The target is SsgA, the Streptomyces sporulation and cell division protein, from Streptomycetaceae.

Target sequence: MGRGDQATVRVDTVAALDVSDAWVALVAVDLVYRSRDPLAVEMVLRAPGEEGISWTFAWEVLAQGQVEPTGEGDVRVRPSWGSTGIRCVEVALGPFPTVCVRLPEQDVVSFVNALRARVHGDLRQVAEALDCELAVIMADA

Starting binder sequence: MPEKEERMLEELRELRKELKSGNMDVVDELEELIEEMMEEFEKHGFPNSVERLKEALEYVKRLKQ

All structures and outcomes described here are computed predictions, not experimental measurements.

## Variant 1

With p.Met1Ser, the binder is predicted to hold the target less firmly than the starting design, which remains the template (the best design so far). Met1, in the binder's N-terminal loop, rests against target Asp122 and forms a backbone hydrogen bond to it. Serine makes no stable contact, and binder Pro2 loses target Leu123, suggesting a less securely anchored terminus.

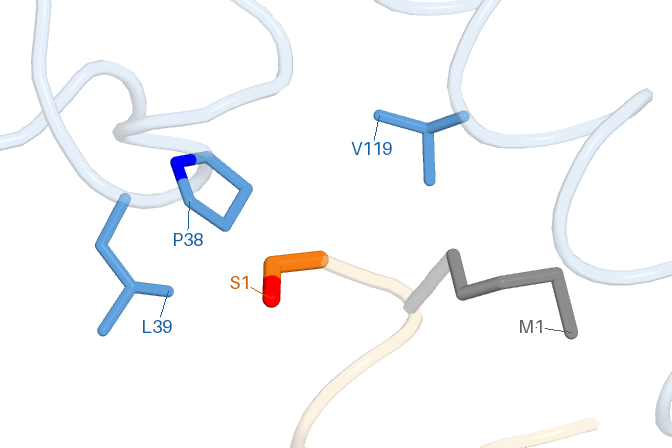
The p.Met1Ser site, with the old binder laid onto the new pose, showing the old side chain in gray, the new in orange, and target Pro38, Leu39 and Val119 in blue. Dashes in these pictures mark polar contacts in a single prediction; only those that persist from model to model count as bonds in the text.

## Variant 2

The binder bearing p.Glu6Arg, p.Met24Gly, p.Ser49Val and p.Ala56Ile is predicted to engage the target far less tightly than the template does. No reliable binding pose emerges. In the template, Ala56 of helix 3 lies against target Leu134 and Met138. A branched isoleucine may crowd them, although its effect cannot be separated from the other mutations.

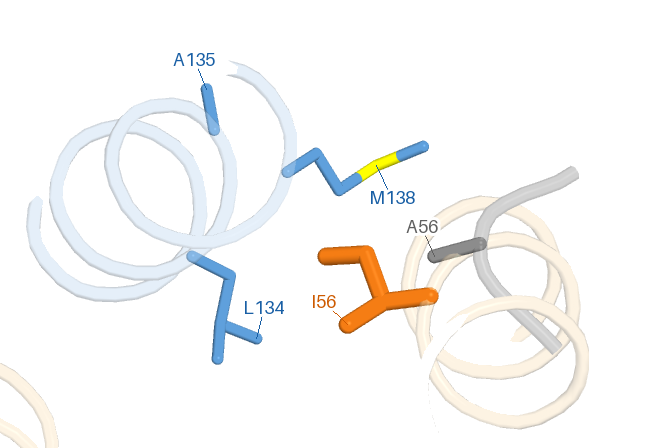
Close-up of p.Ala56Ile with target Leu134, Ala135 and Met138.

## Variant 3

There is reason to expect that p.Pro2Phe, p.Ser21Asn, p.Asn48Asp and p.Ala56Gly together make binding weaker. The pose is uncertain. Binder Ser21 and Asn48 have no stable target partners in the template, whereas Pro2 meets target Asp122, Leu123 and Val126. Glycine at binder position 56 also removes a contacting methyl group and may loosen helix 3.

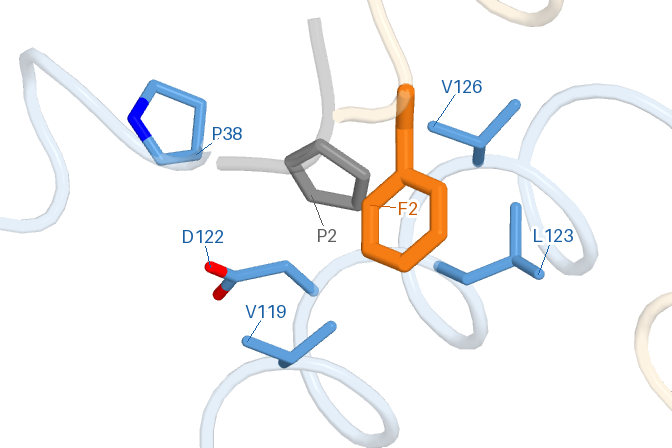
Close-up of p.Pro2Phe with target Pro38, Asp122, Leu123 and Val126.

## Variant 4

Of note, p.Pro2Phe alone weakens predicted affinity. The aromatic ring in the N-terminal loop keeps target Leu123 and Val126 and trades Asp122 for Pro38. However, binder Glu5, Leu9 and Met37 lose contact with target Leu123, Val126 and Leu130, respectively. Accommodating the ring seems to cost packing elsewhere.

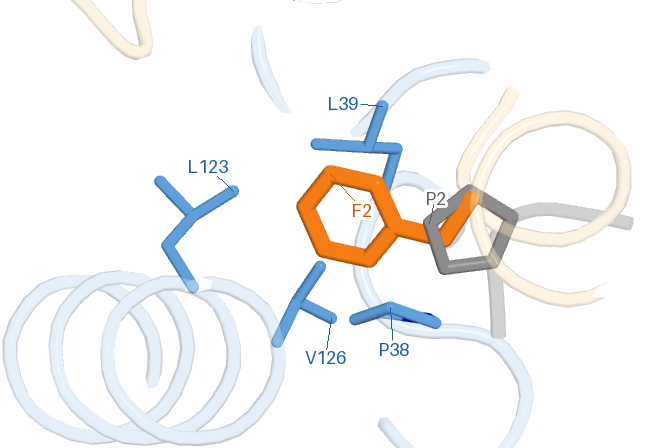
The p.Pro2Phe site near target Pro38, Leu39, Leu123 and Val126, with the old binder laid onto the new pose.

## Variant 5

Taken on its own, p.Leu12Ile appears roughly binding-neutral in the prediction and is not retained. This helix 1 side chain switches from target Ile137 to Glu133, while binder Met1 gains target Trp59. Similar size and hydrophobicity may explain the tolerance.

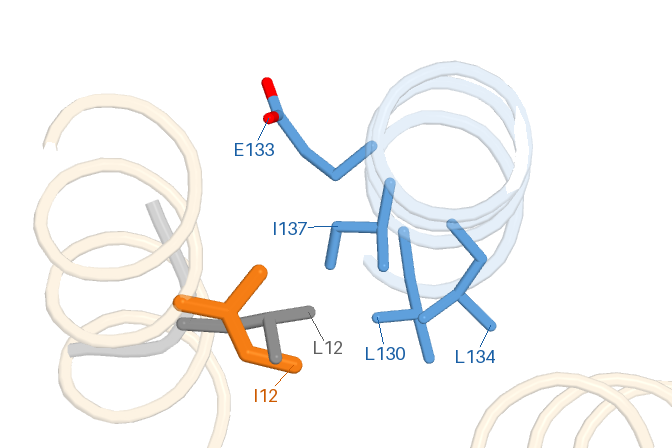
Close-up of p.Leu12Ile with target Leu130, Glu133, Leu134 and Ile137.

## Variant 6

Following p.Glu5Tyr and p.Val60Gln, computed affinity decreases sharply relative to the template. The binder cannot be placed with confidence. In the template, Glu5 of helix 1 contacts target Leu123, and Val60 of helix 3 grazes target Ile137. A bulky ring at the first site or a polar amide at the second could be responsible.

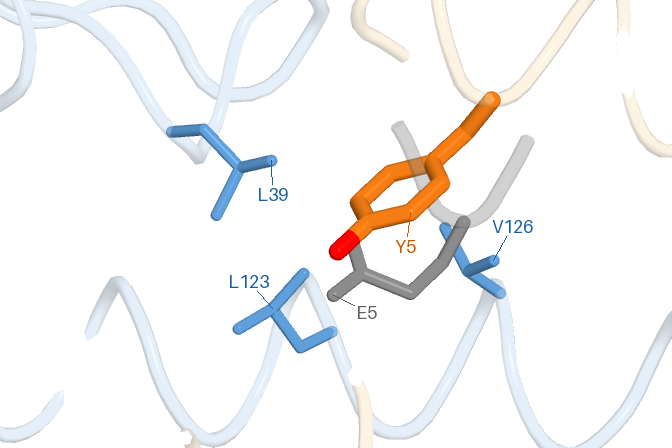
Close-up of p.Glu5Tyr with target Leu39, Leu123 and Val126.

## Variant 7

With p.Leu30Met, the binder is predicted to hold the target about as firmly, and the template stands. Methionine preserves the hydrophobic contact between binder helix 2 and target Ile137. Elsewhere, binder Leu9 and Leu12 gain target Glu133, perhaps offsetting lost contacts with target Leu123, Val126 and Leu134.

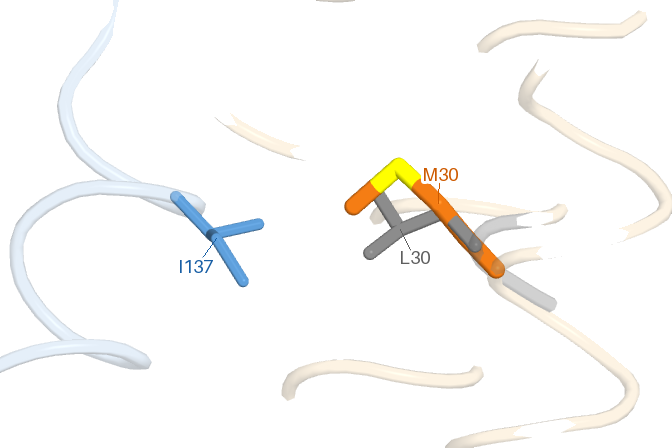
Close-up of p.Leu30Met with target Ile137.

## Variant 8

The binder bearing p.Glu5Val, p.Leu12Val, p.Leu30Ala and p.Leu53Ala is expected to engage the target less tightly than the template does. In a shifted pose, binder Val5 meets target Pro38, Leu39, Leu123 and Val126, and binder Val12 meets target Leu130 and Glu133. Binder positions 12 and 30 both release target Ile137, while Ala53 in helix 3 loses target Leu130 and only brushes Leu134. Shortening these leucines plausibly outweighs any gain at position 5.

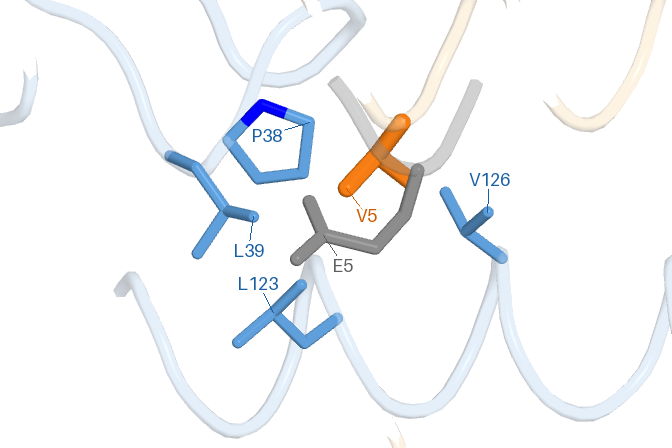
The p.Glu5Val site near target Pro38, Leu39, Leu123 and Val126, with the old binder laid onto the new pose.

## Variant 9

There is reason to expect that p.Met1Ser, p.Glu6Trp, p.Leu12Ile and p.Phe41Trp together make binding stronger, and this variant becomes the template. In binder helix 1, Glu6 only skims target Val126, whereas Trp6 lies against both Arg36 and Val126. In helix 2, Trp41 keeps target Leu123, Ala127 and Leu130 and adds Val126.

Binder Ser1 again lacks a stable partner, and Pro2 and Leu9 shed contacts. Since p.Met1Ser alone is unfavorable and p.Leu12Ile neutral, the broad tryptophan rings are the likelier source of the gain, though neither is tested alone.

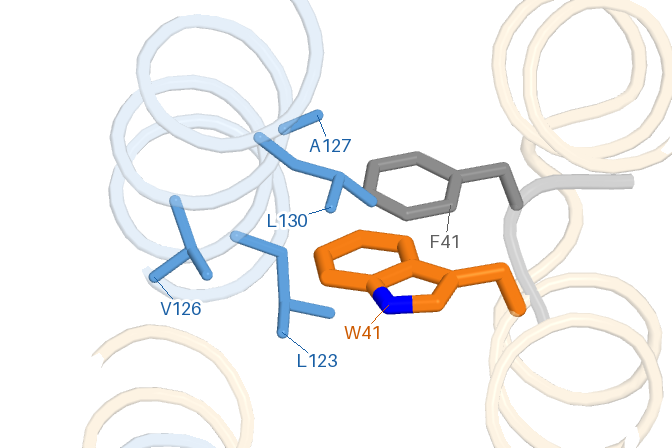
Close-up of p.Phe41Trp with target Leu123, Val126, Ala127 and Leu130.

## Variant 10

Of note, combining p.Leu9Phe, p.Leu19Ile, p.His44Pro and p.Phe46Tyr greatly weakens predicted affinity. No dependable pose is found. In the template, Leu9 contacts target Ala129 and Leu130, His44 contacts target Leu123, and loop residue Phe46 sits among target His120, Leu123, Arg124 and Ala127. Larger side chains may fit poorly here, and proline may distort binder helix 2, but no single cause is isolated.

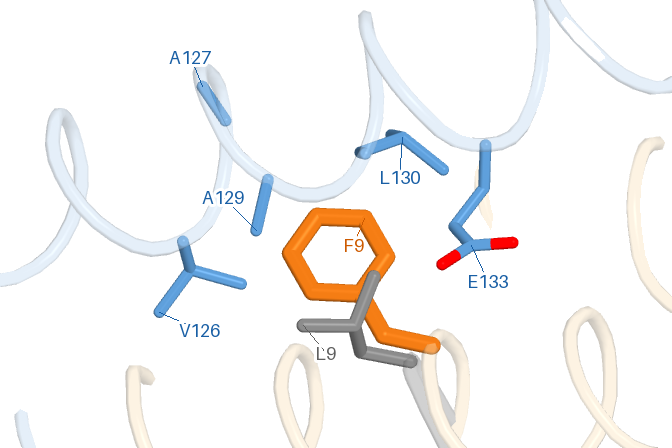
The p.Leu9Phe site near target Val126, Ala129, Leu130 and Glu133, with the variant laid onto the template's pose.

## Variant 11

Taken on its own, p.Ala56Lys appears to disfavor modelled binding strongly. Alanine in binder helix 3 fits against target Leu134 and Met138, whereas the lysine variant has no well-defined pose. A long, charged side chain probably suits neither the space nor the hydrophobic character of this site.

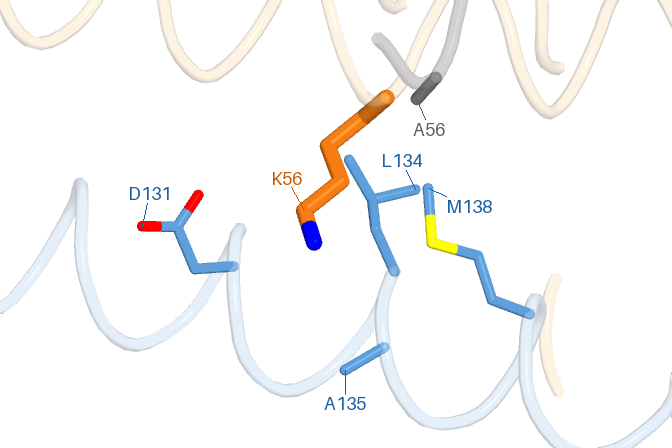
Close-up of p.Ala56Lys with target Asp131, Leu134, Ala135 and Met138.

## Variant 12

Following p.Glu40Lys, computed affinity increases relative to the template, and the mutation is carried forward. Glu40 in binder helix 2 has no stable target contact, and lysine only grazes target Leu39. Binder Glu5 gains target Leu39 and binder Trp6 gains target Gln125 and Ala129, while binder Ile12 loses target Leu130 and Ile137. The lysine's own contact hardly explains the gain, though charge reversal may ease repulsion from an acidic target.

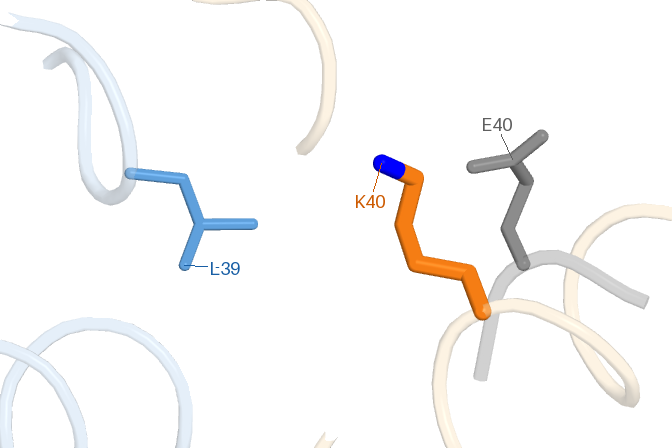
Close-up of p.Glu40Lys with target Leu39.

## Variant 13

With p.Arg52Lys, the binder is predicted to hold the target about as firmly, so the template is unchanged. Arg52 in binder helix 3 forms a salt bridge with target Asp131, whereas lysine lightly touches target Asp131, Leu134 and Met138. The bridge seems dispensable, at least while a positive charge remains.

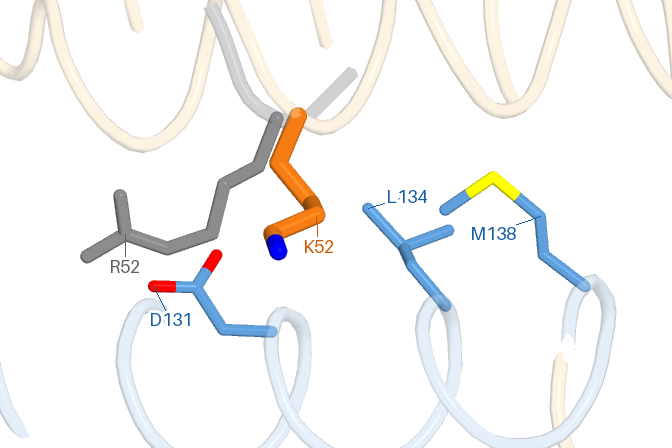
Close-up of p.Arg52Lys with target Asp131, Leu134 and Met138.

## Variant 14

The binder bearing p.Trp6Met and p.Ala56Tyr is predicted to engage the target far less tightly than the template does. Its placement is unresolved. Methionine gives up the ring that covers target Arg36, Gln125, Val126 and Ala129, and tyrosine adds bulk facing target Leu134 and Met138. Either may contribute, and crowding would agree with the earlier enlargements of binder Ala56.

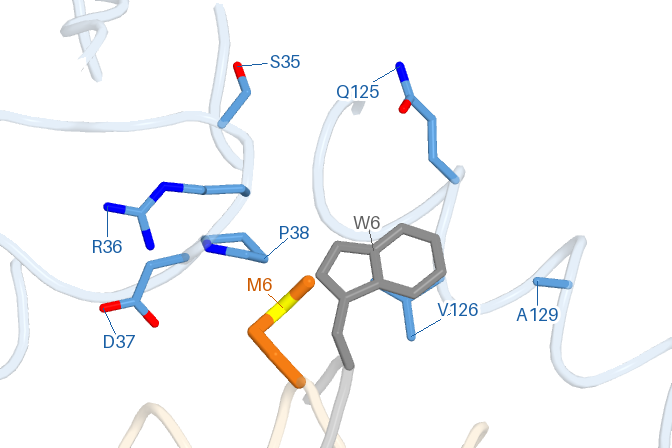
The p.Trp6Met site near target Arg36, Gln125, Val126 and Ala129, with the variant laid onto the template's pose.

## Variant 15

There is reason to expect that p.Lys4Asn, p.Met37Lys, p.Trp41Leu and p.Phe46Gln together make binding much weaker. No trustworthy pose results. In the template, Met37, Trp41 and Phe46, in helix 2 and the following loop, collectively cover target Leu123, Ala127 and Leu130. Making this surface smaller and more polar probably undermines hydrophobic packing, although individual contributions are unknown.

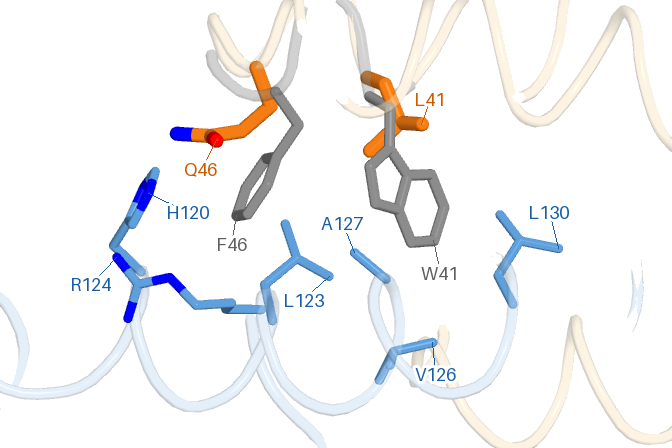
The p.Phe46Gln and p.Trp41Leu sites near target His120, Leu123, Ala127 and Leu130, with the variant laid onto the template's pose.

## Variant 16

Of note, pairing p.Glu5Pro with p.Arg16Gln greatly improves predicted affinity, and both enter the template. Binder Glu5 sits near the like-charged target Asp37. Proline removes that charge, keeps target Leu39, Leu123 and Val126, and adds Pro38. Its rigid ring is also generally well tolerated at the start of a helix, as here in helix 1. Nearby, binder Pro2 gains target Ala40, Thr56 and Phe57.

Binder Gln16 gives up the salt bridge to target Glu133 but lies against Glu133, Val136 and Ile137. Binder Glu3 loses a backbone hydrogen bond to target Asp37, and binder His44 loses target Leu39. Reduced repulsion and closer N-terminal packing offer a plausible explanation, but neither mutation is examined separately.

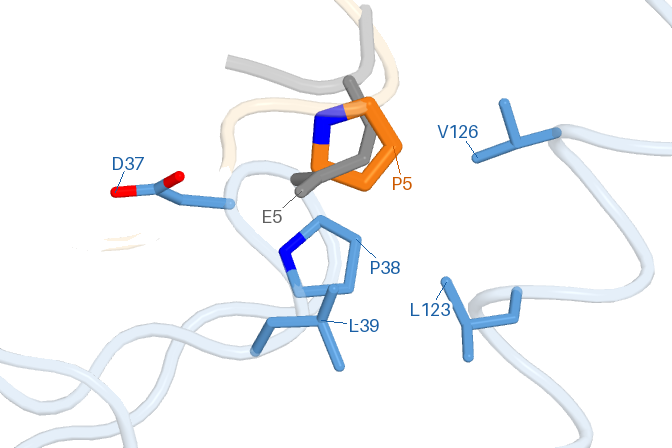
Close-up of p.Glu5Pro with target Asp37, Pro38, Leu39, Leu123 and Val126.

## Variant 17

Taken on its own, p.Ser49Thr appears roughly binding-neutral in the prediction and is not retained. Like serine, threonine in binder helix 3 only brushes target Ala127 and Asp131, and it adds a light touch on Leu130. Binder Ile12 regains target Leu130 and Ile137 without evident benefit.

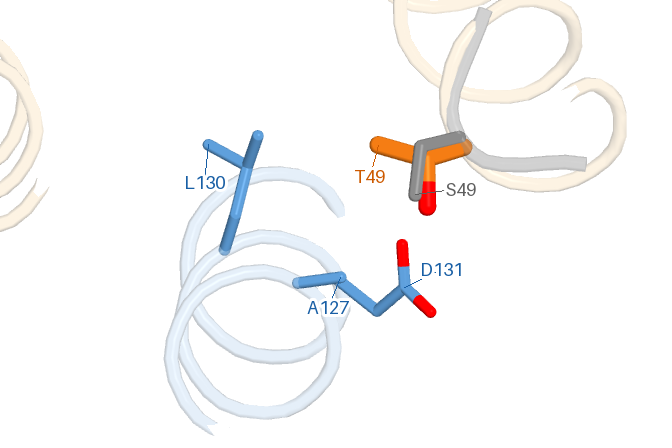
Close-up of p.Ser49Thr with target Ala127, Leu130 and Asp131.

## Final design and target preferences

The best design is variant 16, which carries p.Met1Ser, p.Glu5Pro, p.Glu6Trp, p.Leu12Ile, p.Arg16Gln, p.Glu40Lys and p.Phe41Trp. Its interface is confidently modelled, and its predicted binding is far stronger than that of the starting design.

Final binder sequence: SPEKPWRMLEEIRELQKELKSGNMDVVDELEELIEEMMEKWEKHGFPNSVERLKEALEYVKRLKQ

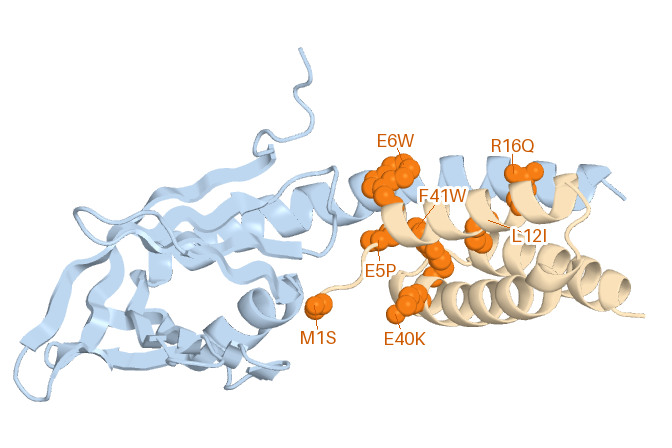
The whole final complex, with the target in pale blue, the binder in pale orange and side chains differing from the start as orange spheres.

The predictions favor hydrophobic coverage of the target's helical face from Leu123 to Met138. Binder Trp41 and Phe46 supply aromatic rings around target Leu123 and Ala127, while binder Leu9, Met37 and Leu53 surround target Leu130. Farther along, binder Ala56 provides a small side chain against target Leu134 and Met138, and binder Tyr59 covers target Ile137 and Met138.

Near the target's Arg36 to Leu39 loop, the favored binder has a compact, uncharged Pro5 and a broad Trp6, with Pro2 reaching the neighboring target strands. Lysine is preferred to glutamate at binder position 40. Binder Lys4, Arg13 and Arg52 pair with target Asp37, Glu133 and Asp131, respectively, although the last bridge appears optional, and neutral glutamine serves at binder position 16.

The predictions argue most directly against lysine at binder position 56, phenylalanine at position 2, and serine at position 1 as a lone mutation. Combined variants also suggest avoiding other bulky residues at position 56, alanine at positions 30 and 53, proline within helix 2, and polar replacements for the binder's Met37 and Phe46.